Side-chain changes in a nanobody against bacterial glycine cleavage system H protein

A surface crowded with carboxylates poses a chemical problem for a binder, because acidic groups that lose their water need new polar partners, while the nonpolar patches between them need a close fit. The site considered here, on the bacterial glycine cleavage system H protein, was such a surface. Every statement about binding below rests on computed structures and their computed evaluation, with nothing measured by experiment.

Target sequence: MAVPNELKYSKEHEWVKVEGNVATIGITEYAQSELGDIVFVELPETDDEINEGDTFGSVESVKTVSELYAPISGKVVEVNEELEDSPEFVNESPYEKAWMVKVEISDESQLEALLTAEKYSEMIGE

Starting nanobody (VHH) sequence: QVQLVESGGGLVQPGRSLRLSCAASGYKKRIGRMAWYRQAPGKQRELVASITRRGRTLYADSVKGRFTISRDNGKNTVYLQMNSLKPEDTAVYYCNVGLRKYWGQGTQVTVSS

Residues were numbered sequentially along each chain, without an antibody numbering scheme, and belong to the binder unless assigned to the target. A script chose the changes, which fell in the binding loops CDR1, CDR2 and CDR3, and applied them to the running best, initially the starting design.

(1) R30Y/R54I replaced two arginines. R30 in CDR1 had lain against target F40 and formed salt bridges with target E84 and D85, while R54 in CDR2 had rested on target V39 and E60. The mutant ranked far worse than the start and could not be placed reliably on the target. Losing two positive charges at an acidic site was a plausible cause, although neither change was isolated.

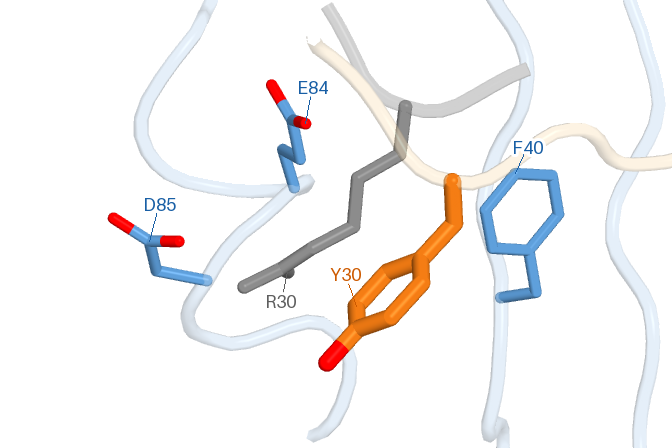
R30Y beside target F40, E84 and D85, with the old side chain in gray, the new one in orange and target residues in blue. Here and below, any dashes link polar atoms that lie close in one sampled model; the description keeps to bonds found in a majority of the models.

(2) K29R exchanged a CDR1 lysine that had hydrogen bonded to the backbone of target L43 and P44. It scored below the running best, and its binding geometry was uncertain. Since the charge was preserved, and arginine can also donate hydrogen bonds, the contacts offered no clear explanation.

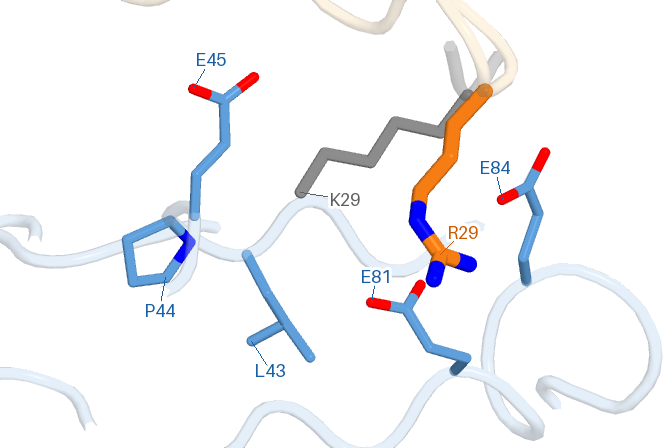
K29R overlaid on the earlier pose, near target L43, P44, E45, E81 and E84.

(3) K29E reversed the charge of the same backbone-binding lysine. The change was predicted to diminish binding greatly, and no dependable complex emerged. Glutamate cannot donate hydrogen bonds to backbone carbonyls, and nearby target carboxylates probably repelled it.

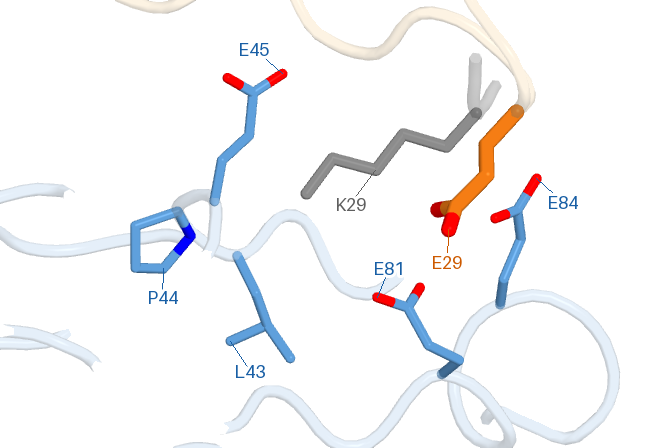
K29E overlaid on the earlier pose, near target L43, P44, E45, E81 and E84.

(4) R30K altered the arginine that had touched target F40 and paired with target E84 and D85. This mutant ranked better and became the running best. K30 still lay against target F40 and E84, keeping its main-chain hydrogen bond to the latter and the salt bridge to target D85. It gave up the salt bridge to target E84 and the bond to that residue's backbone, so the contacts did not explain the gain.

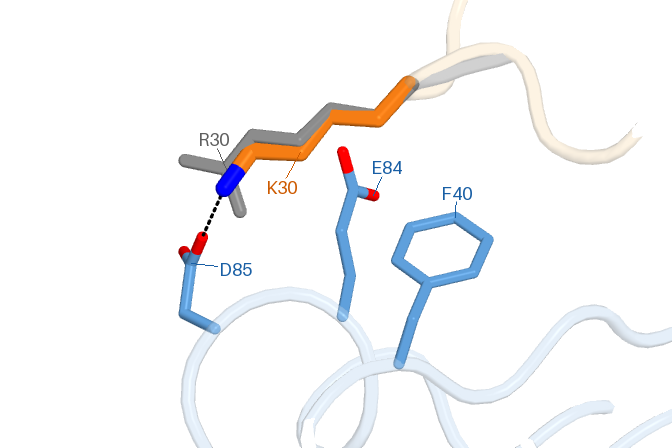
R30K beside target F40, E84 and D85.

(5) R33I/Y102H involved two loops. R33 in CDR1 had formed a salt bridge with target E67 and a main-chain hydrogen bond to target E42, while Y102 in CDR3 had leaned on and hydrogen bonded to target E45. The pair scored far below the running best, with no trustworthy placement. Isoleucine cannot form the salt bridge and histidine has less reach than tyrosine, so either could have been responsible.

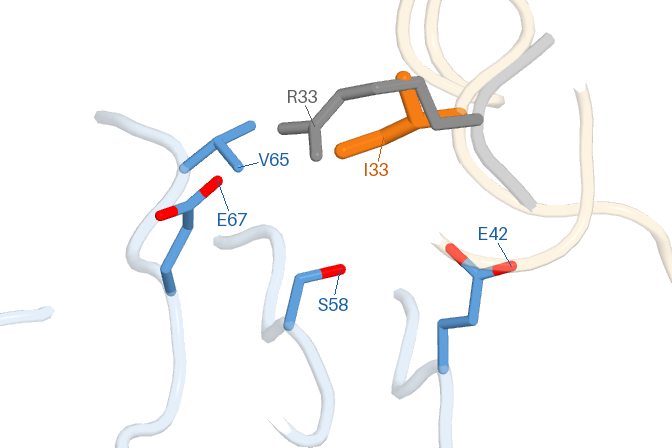
R33I beside target E42, S58, V65 and E67.

(6) L99N put an amide in place of the CDR3 leucine that had nestled against target E42, L43, P44 and G57. Predicted binding diminished sharply, and the nanobody's position became uncertain. Asparagine, shorter and polar, probably could not reproduce the leucine's fit.

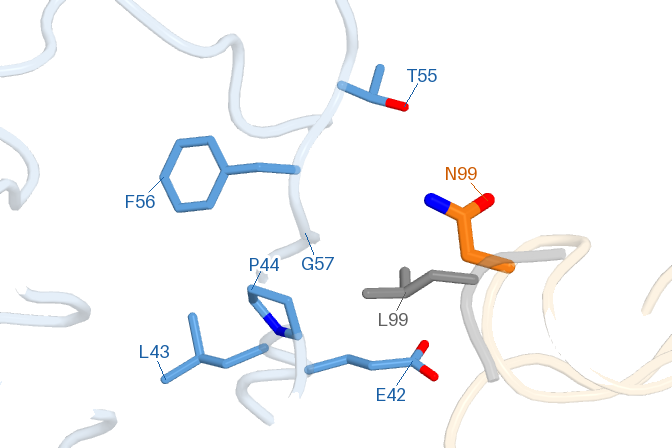
L99N overlaid on the earlier pose, among target E42, L43, P44 and G57.

(7) K30R/L99I restored arginine at the position paired with target D85 and replaced the leucine on target L43 and P44 with its isomer. The mutant ranked far worse and lacked a reliable pose. Branching nearer the backbone may have spoiled the fit at position 99, but the reversion could also have contributed.

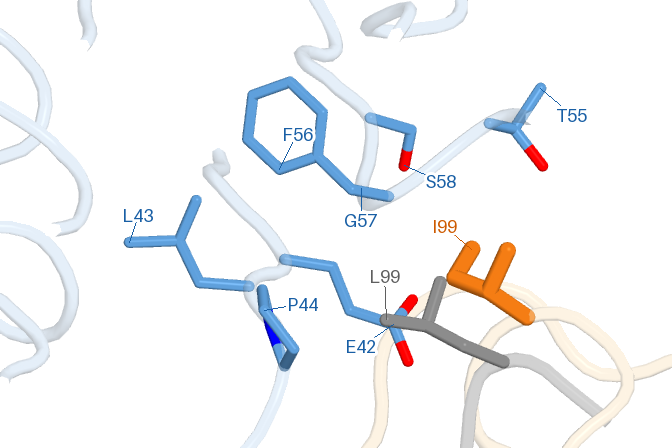
L99I among target E42, L43, P44, F56 and G57.

(8) T52G/Y102N shortened two hydroxyl-bearing residues. T52 in CDR2 had hydrogen bonded to target E60 and touched target V65, and Y102 had bonded to target E45. Together the changes were predicted to diminish binding greatly. No well-defined complex was obtained, perhaps because both glutamates lost their hydroxyl partners at once.

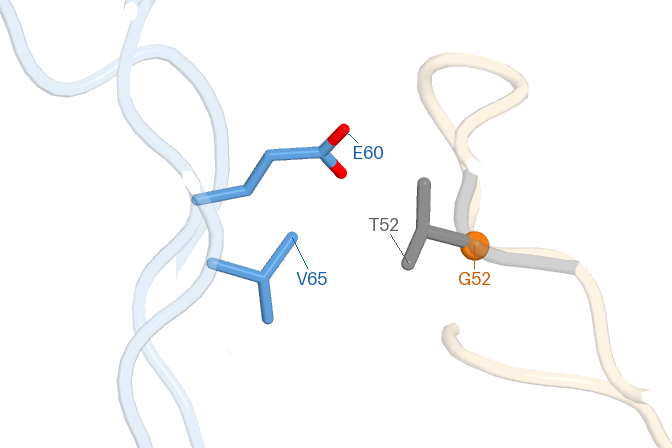
T52G overlaid on the earlier pose, beside target E60 and V65.

(9) R53Y/R54G replaced adjacent CDR2 arginines. R53 had rested on target F40, and R54 on target V39 and E60, with a main-chain hydrogen bond to the latter. The mutant scored above the running best, and both changes were carried forward alongside R30K. Y53 lay against target F40, while G54 kept the hydrogen bond, which needed no side chain. An aromatic ring may have suited the phenylalanine better, or glycine may have eased the loop's turn; their effects were not separated.

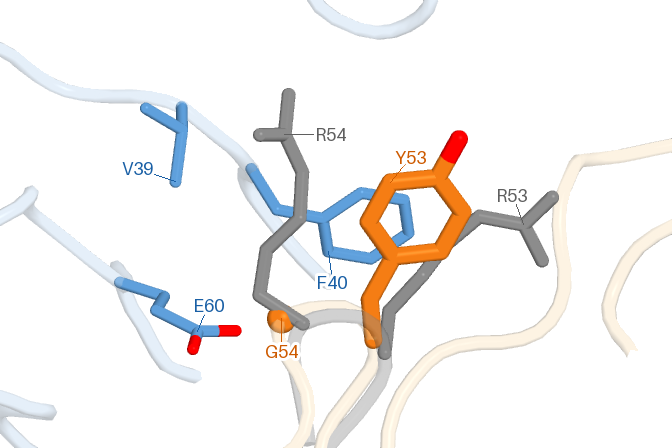
R53Y and R54G beside target V39, F40 and E60.

(10) Y53R/L99I returned arginine to the position facing target F40 and again substituted the leucine on target L43 and P44. It ranked far worse than the running best, with an unresolved binding mode. L99I had now accompanied two large losses, which suggested a shape requirement at position 99, although each also involved a reversion.

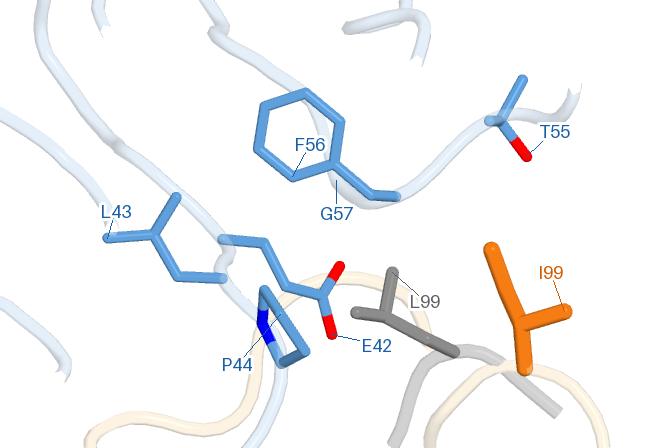
L99I overlaid on the earlier pose, among target E42, L43, P44 and G57.

(11) K29I/T52L made two polar residues aliphatic. In the running best, K29 had hydrogen bonded to the backbone of target P44, and T52 to target E60 while touching target V65. The result scored far below that design and could not be positioned with confidence. Neither new side chain could donate a hydrogen bond, which may have left target oxygens without partners.

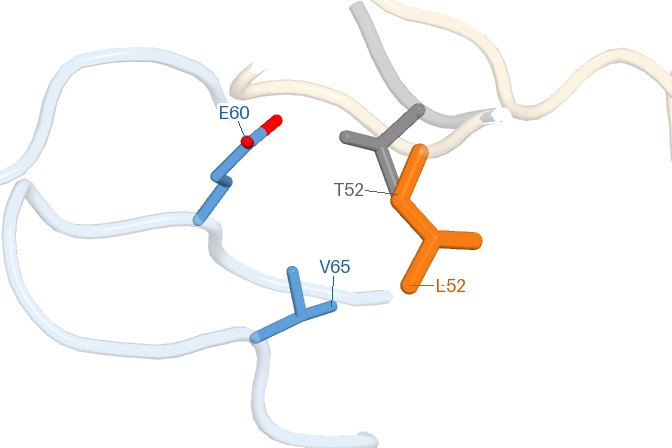
T52L overlaid on the earlier pose, beside target E60 and V65.

(12) G98E added a carboxylate at a CDR3 glycine that had only grazed target E42. A large drop in binding was predicted. E98 sat close to target E45, L99 lost contact with target L43 and P44, and K30 traded its salt bridge to target D85 for a hydrogen bond to the backbone of target E84. Repulsion between like charges probably disturbed the interface beyond the changed residue.

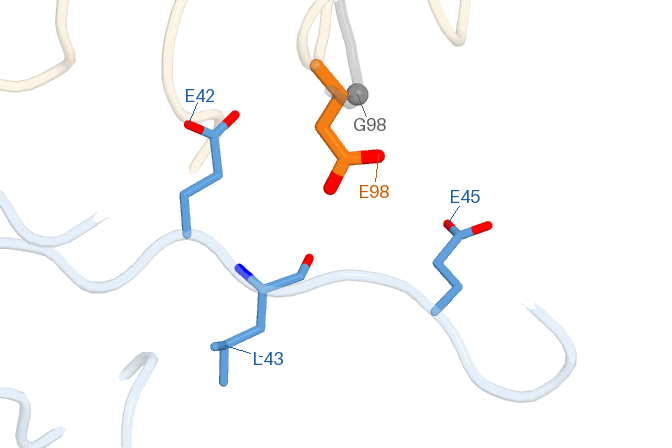
G98E beside target E42, L43 and E45.

(13) G32T introduced a branched side chain at a CDR1 glycine in faint contact with target F40 and E42. The mutant ranked far worse, and no convincing pose was found. The position may have lacked room for a side chain, or required a backbone conformation that glycine adopts most easily.

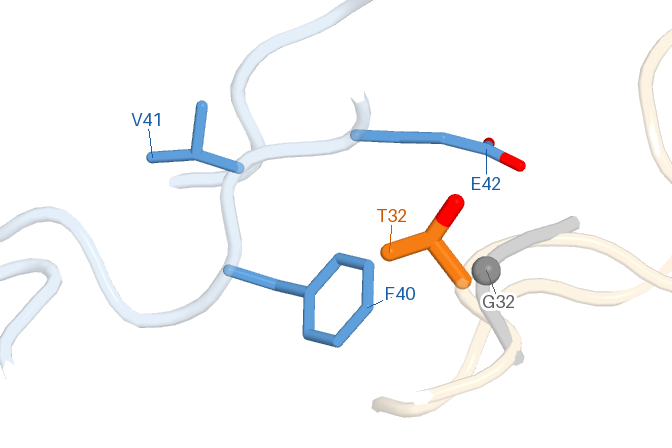
G32T overlaid on the earlier pose, beside target F40, V41 and E42.

(14) G32L/R56D enlarged that same glycine and reversed the charge of R56 in CDR2, which had bonded to the backbone of target V62 and K63 and touched target T64. It scored far below the running best, without a credible placement. Crowding at position 32 would have agreed with mutant 13, though an aspartate near target E60 might have added repulsion.

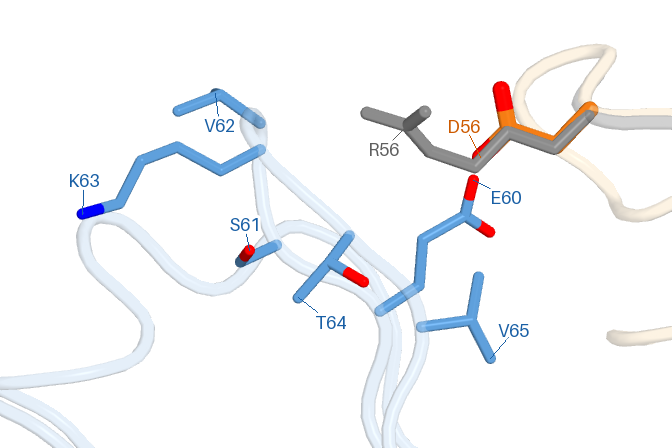
R56D overlaid on the earlier pose, near target E60, V62, K63 and T64.

(15) K30R, this time alone, replaced the lysine that had lain on target F40 and E84 and paired with target D85. It ranked about level with the running best, so K30 was retained. R30 regained the salt bridge to target E84 and the bond to its backbone, and R56 gained contact with target V65. Additional contacts thus brought no predicted benefit, and the earlier advantage of lysine apparently depended on the surrounding sequence.

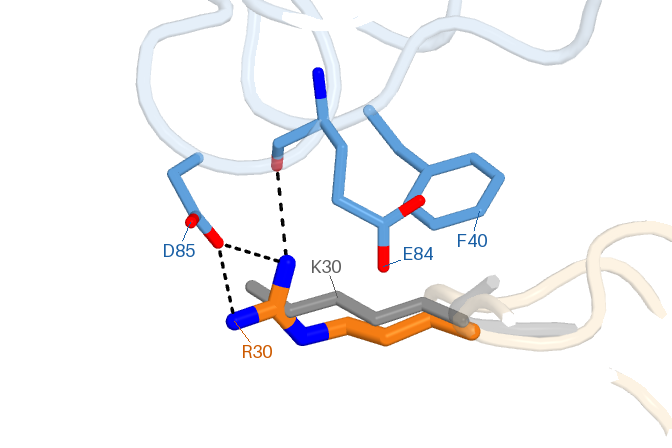
K30R beside target F40, E84 and D85.

(16) Y53R/L99A removed the ring lying on target F40 and truncated the leucine covering target E42, L43, P44 and G57. Binding was predicted to diminish greatly, and the complex was poorly defined. Alanine probably left that patch uncovered, but the loss of Y53 may have shared the responsibility.

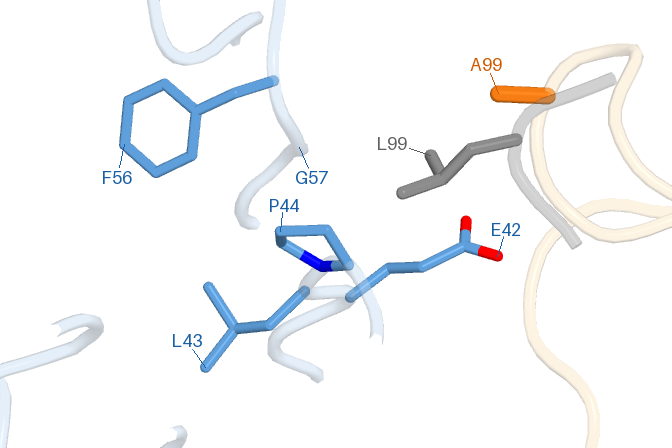
L99A overlaid on the earlier pose, among target E42, L43, P44, F56 and G57.

(17) R56K/L99F exchanged the arginine bonded to the backbone of target V62 and K63 and enlarged the leucine on target L43 and P44. This combination ranked far worse. K56 lost those bonds but formed a salt bridge with target E60 and touched target T64 and V65. F99 lay against target E42, G57 and S58, no longer meeting target L43 or P44. The new salt bridge seemingly could not offset what was lost.

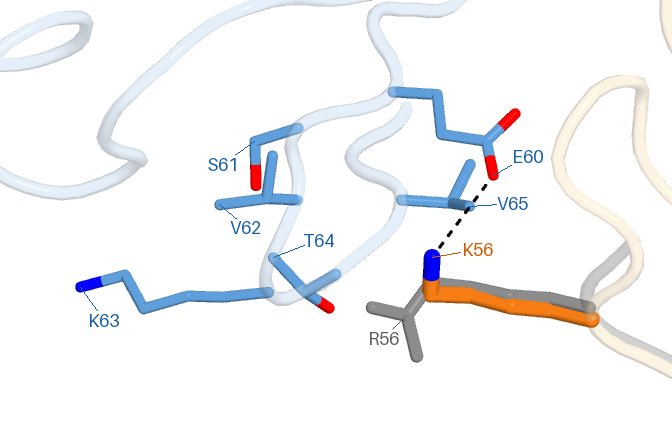
R56K near target E60, V62, K63, T64 and V65.

(18) K29R/R56I altered two residues that had hydrogen bonded to the target backbone, K29 at target P44 and R56 at target V62 and K63. The pair was predicted to boost binding, and the mutant became the running best. R29 bonded to the backbone of target L43 and P44, rested on target E45 and formed a salt bridge with target E81, while I56 lay against target E60 and T64. Because K29R alone had scored below the start, any benefit from it presumably depended on I56 or on the changes adopted since; I56 might also have supplied the gain itself.

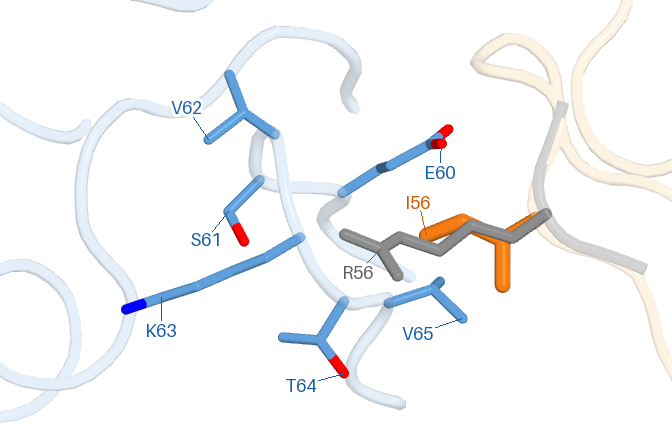
R56I near target E60, V62, K63, T64 and V65.

(19) G32Y/G54K placed large side chains on two glycines. G32 had brushed target F40 and E42, and G54 had bonded through its main chain to target E60. The mutant scored far below the running best and had no reliable pose. Position 54 had earlier accommodated arginine, whereas every replacement of G32 accompanied a large loss, so the tyrosine was the likelier cause.

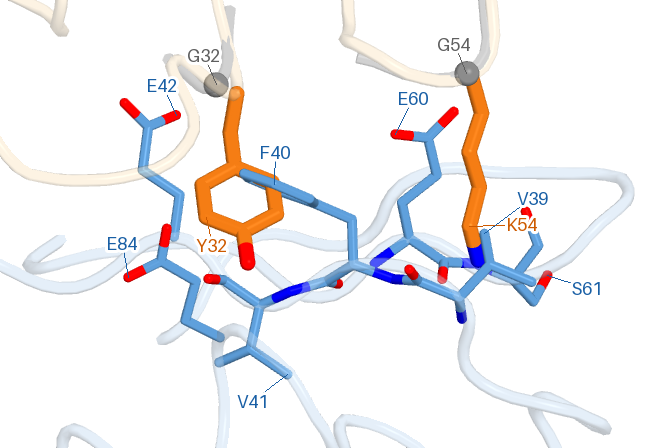
G32Y and G54K overlaid on the earlier pose, near target V39, F40, E42 and E60.

The best design overall was mutant 18, which carried K29R/R30K/R53Y/R54G/R56I. It ranked far better than the start, and its interface was predicted with confidence.

Final sequence: QVQLVESGGGLVQPGRSLRLSCAASGYKRKIGRMAWYRQAPGKQRELVASITYGGITLYADSVKGRFTISRDNGKNTVYLQMNSLKPEDTAVYYCNVGLRKYWGQGTQVTVSS

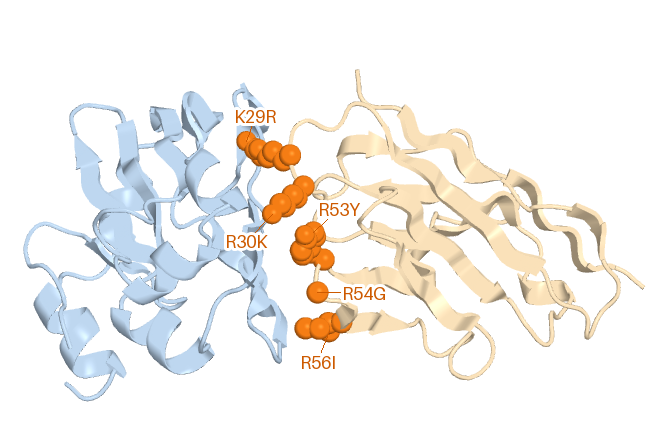
The whole final complex, with the target in pale blue, the binder in pale orange and the side chains that differ from the start as orange spheres.

Taken together, the predictions favored a binder that met the target's carboxylates with well-placed cations: R29 at target E81, lysine or arginine at position 30 at target D85, R33 at target E67, and the unvaried K101 at target E45 and D48. The hydroxyl-bearing T52 and Y102 served target E60 and E45, although they, like R33, were changed only in pairs. Positive charge was not needed everywhere, since the favored CDR2 had tyrosine at 53 on target F40, glycine at 54 and isoleucine at 56 against target E60 and T64.

The predictions also favored leucine at 99, fitted against target L43 and P44, and glycine at 32. They argued against adding a side chain at 32, altering the size, shape or polarity of residue 99, and placing acidic residues at 29 or 98, close to the target's own negative charges.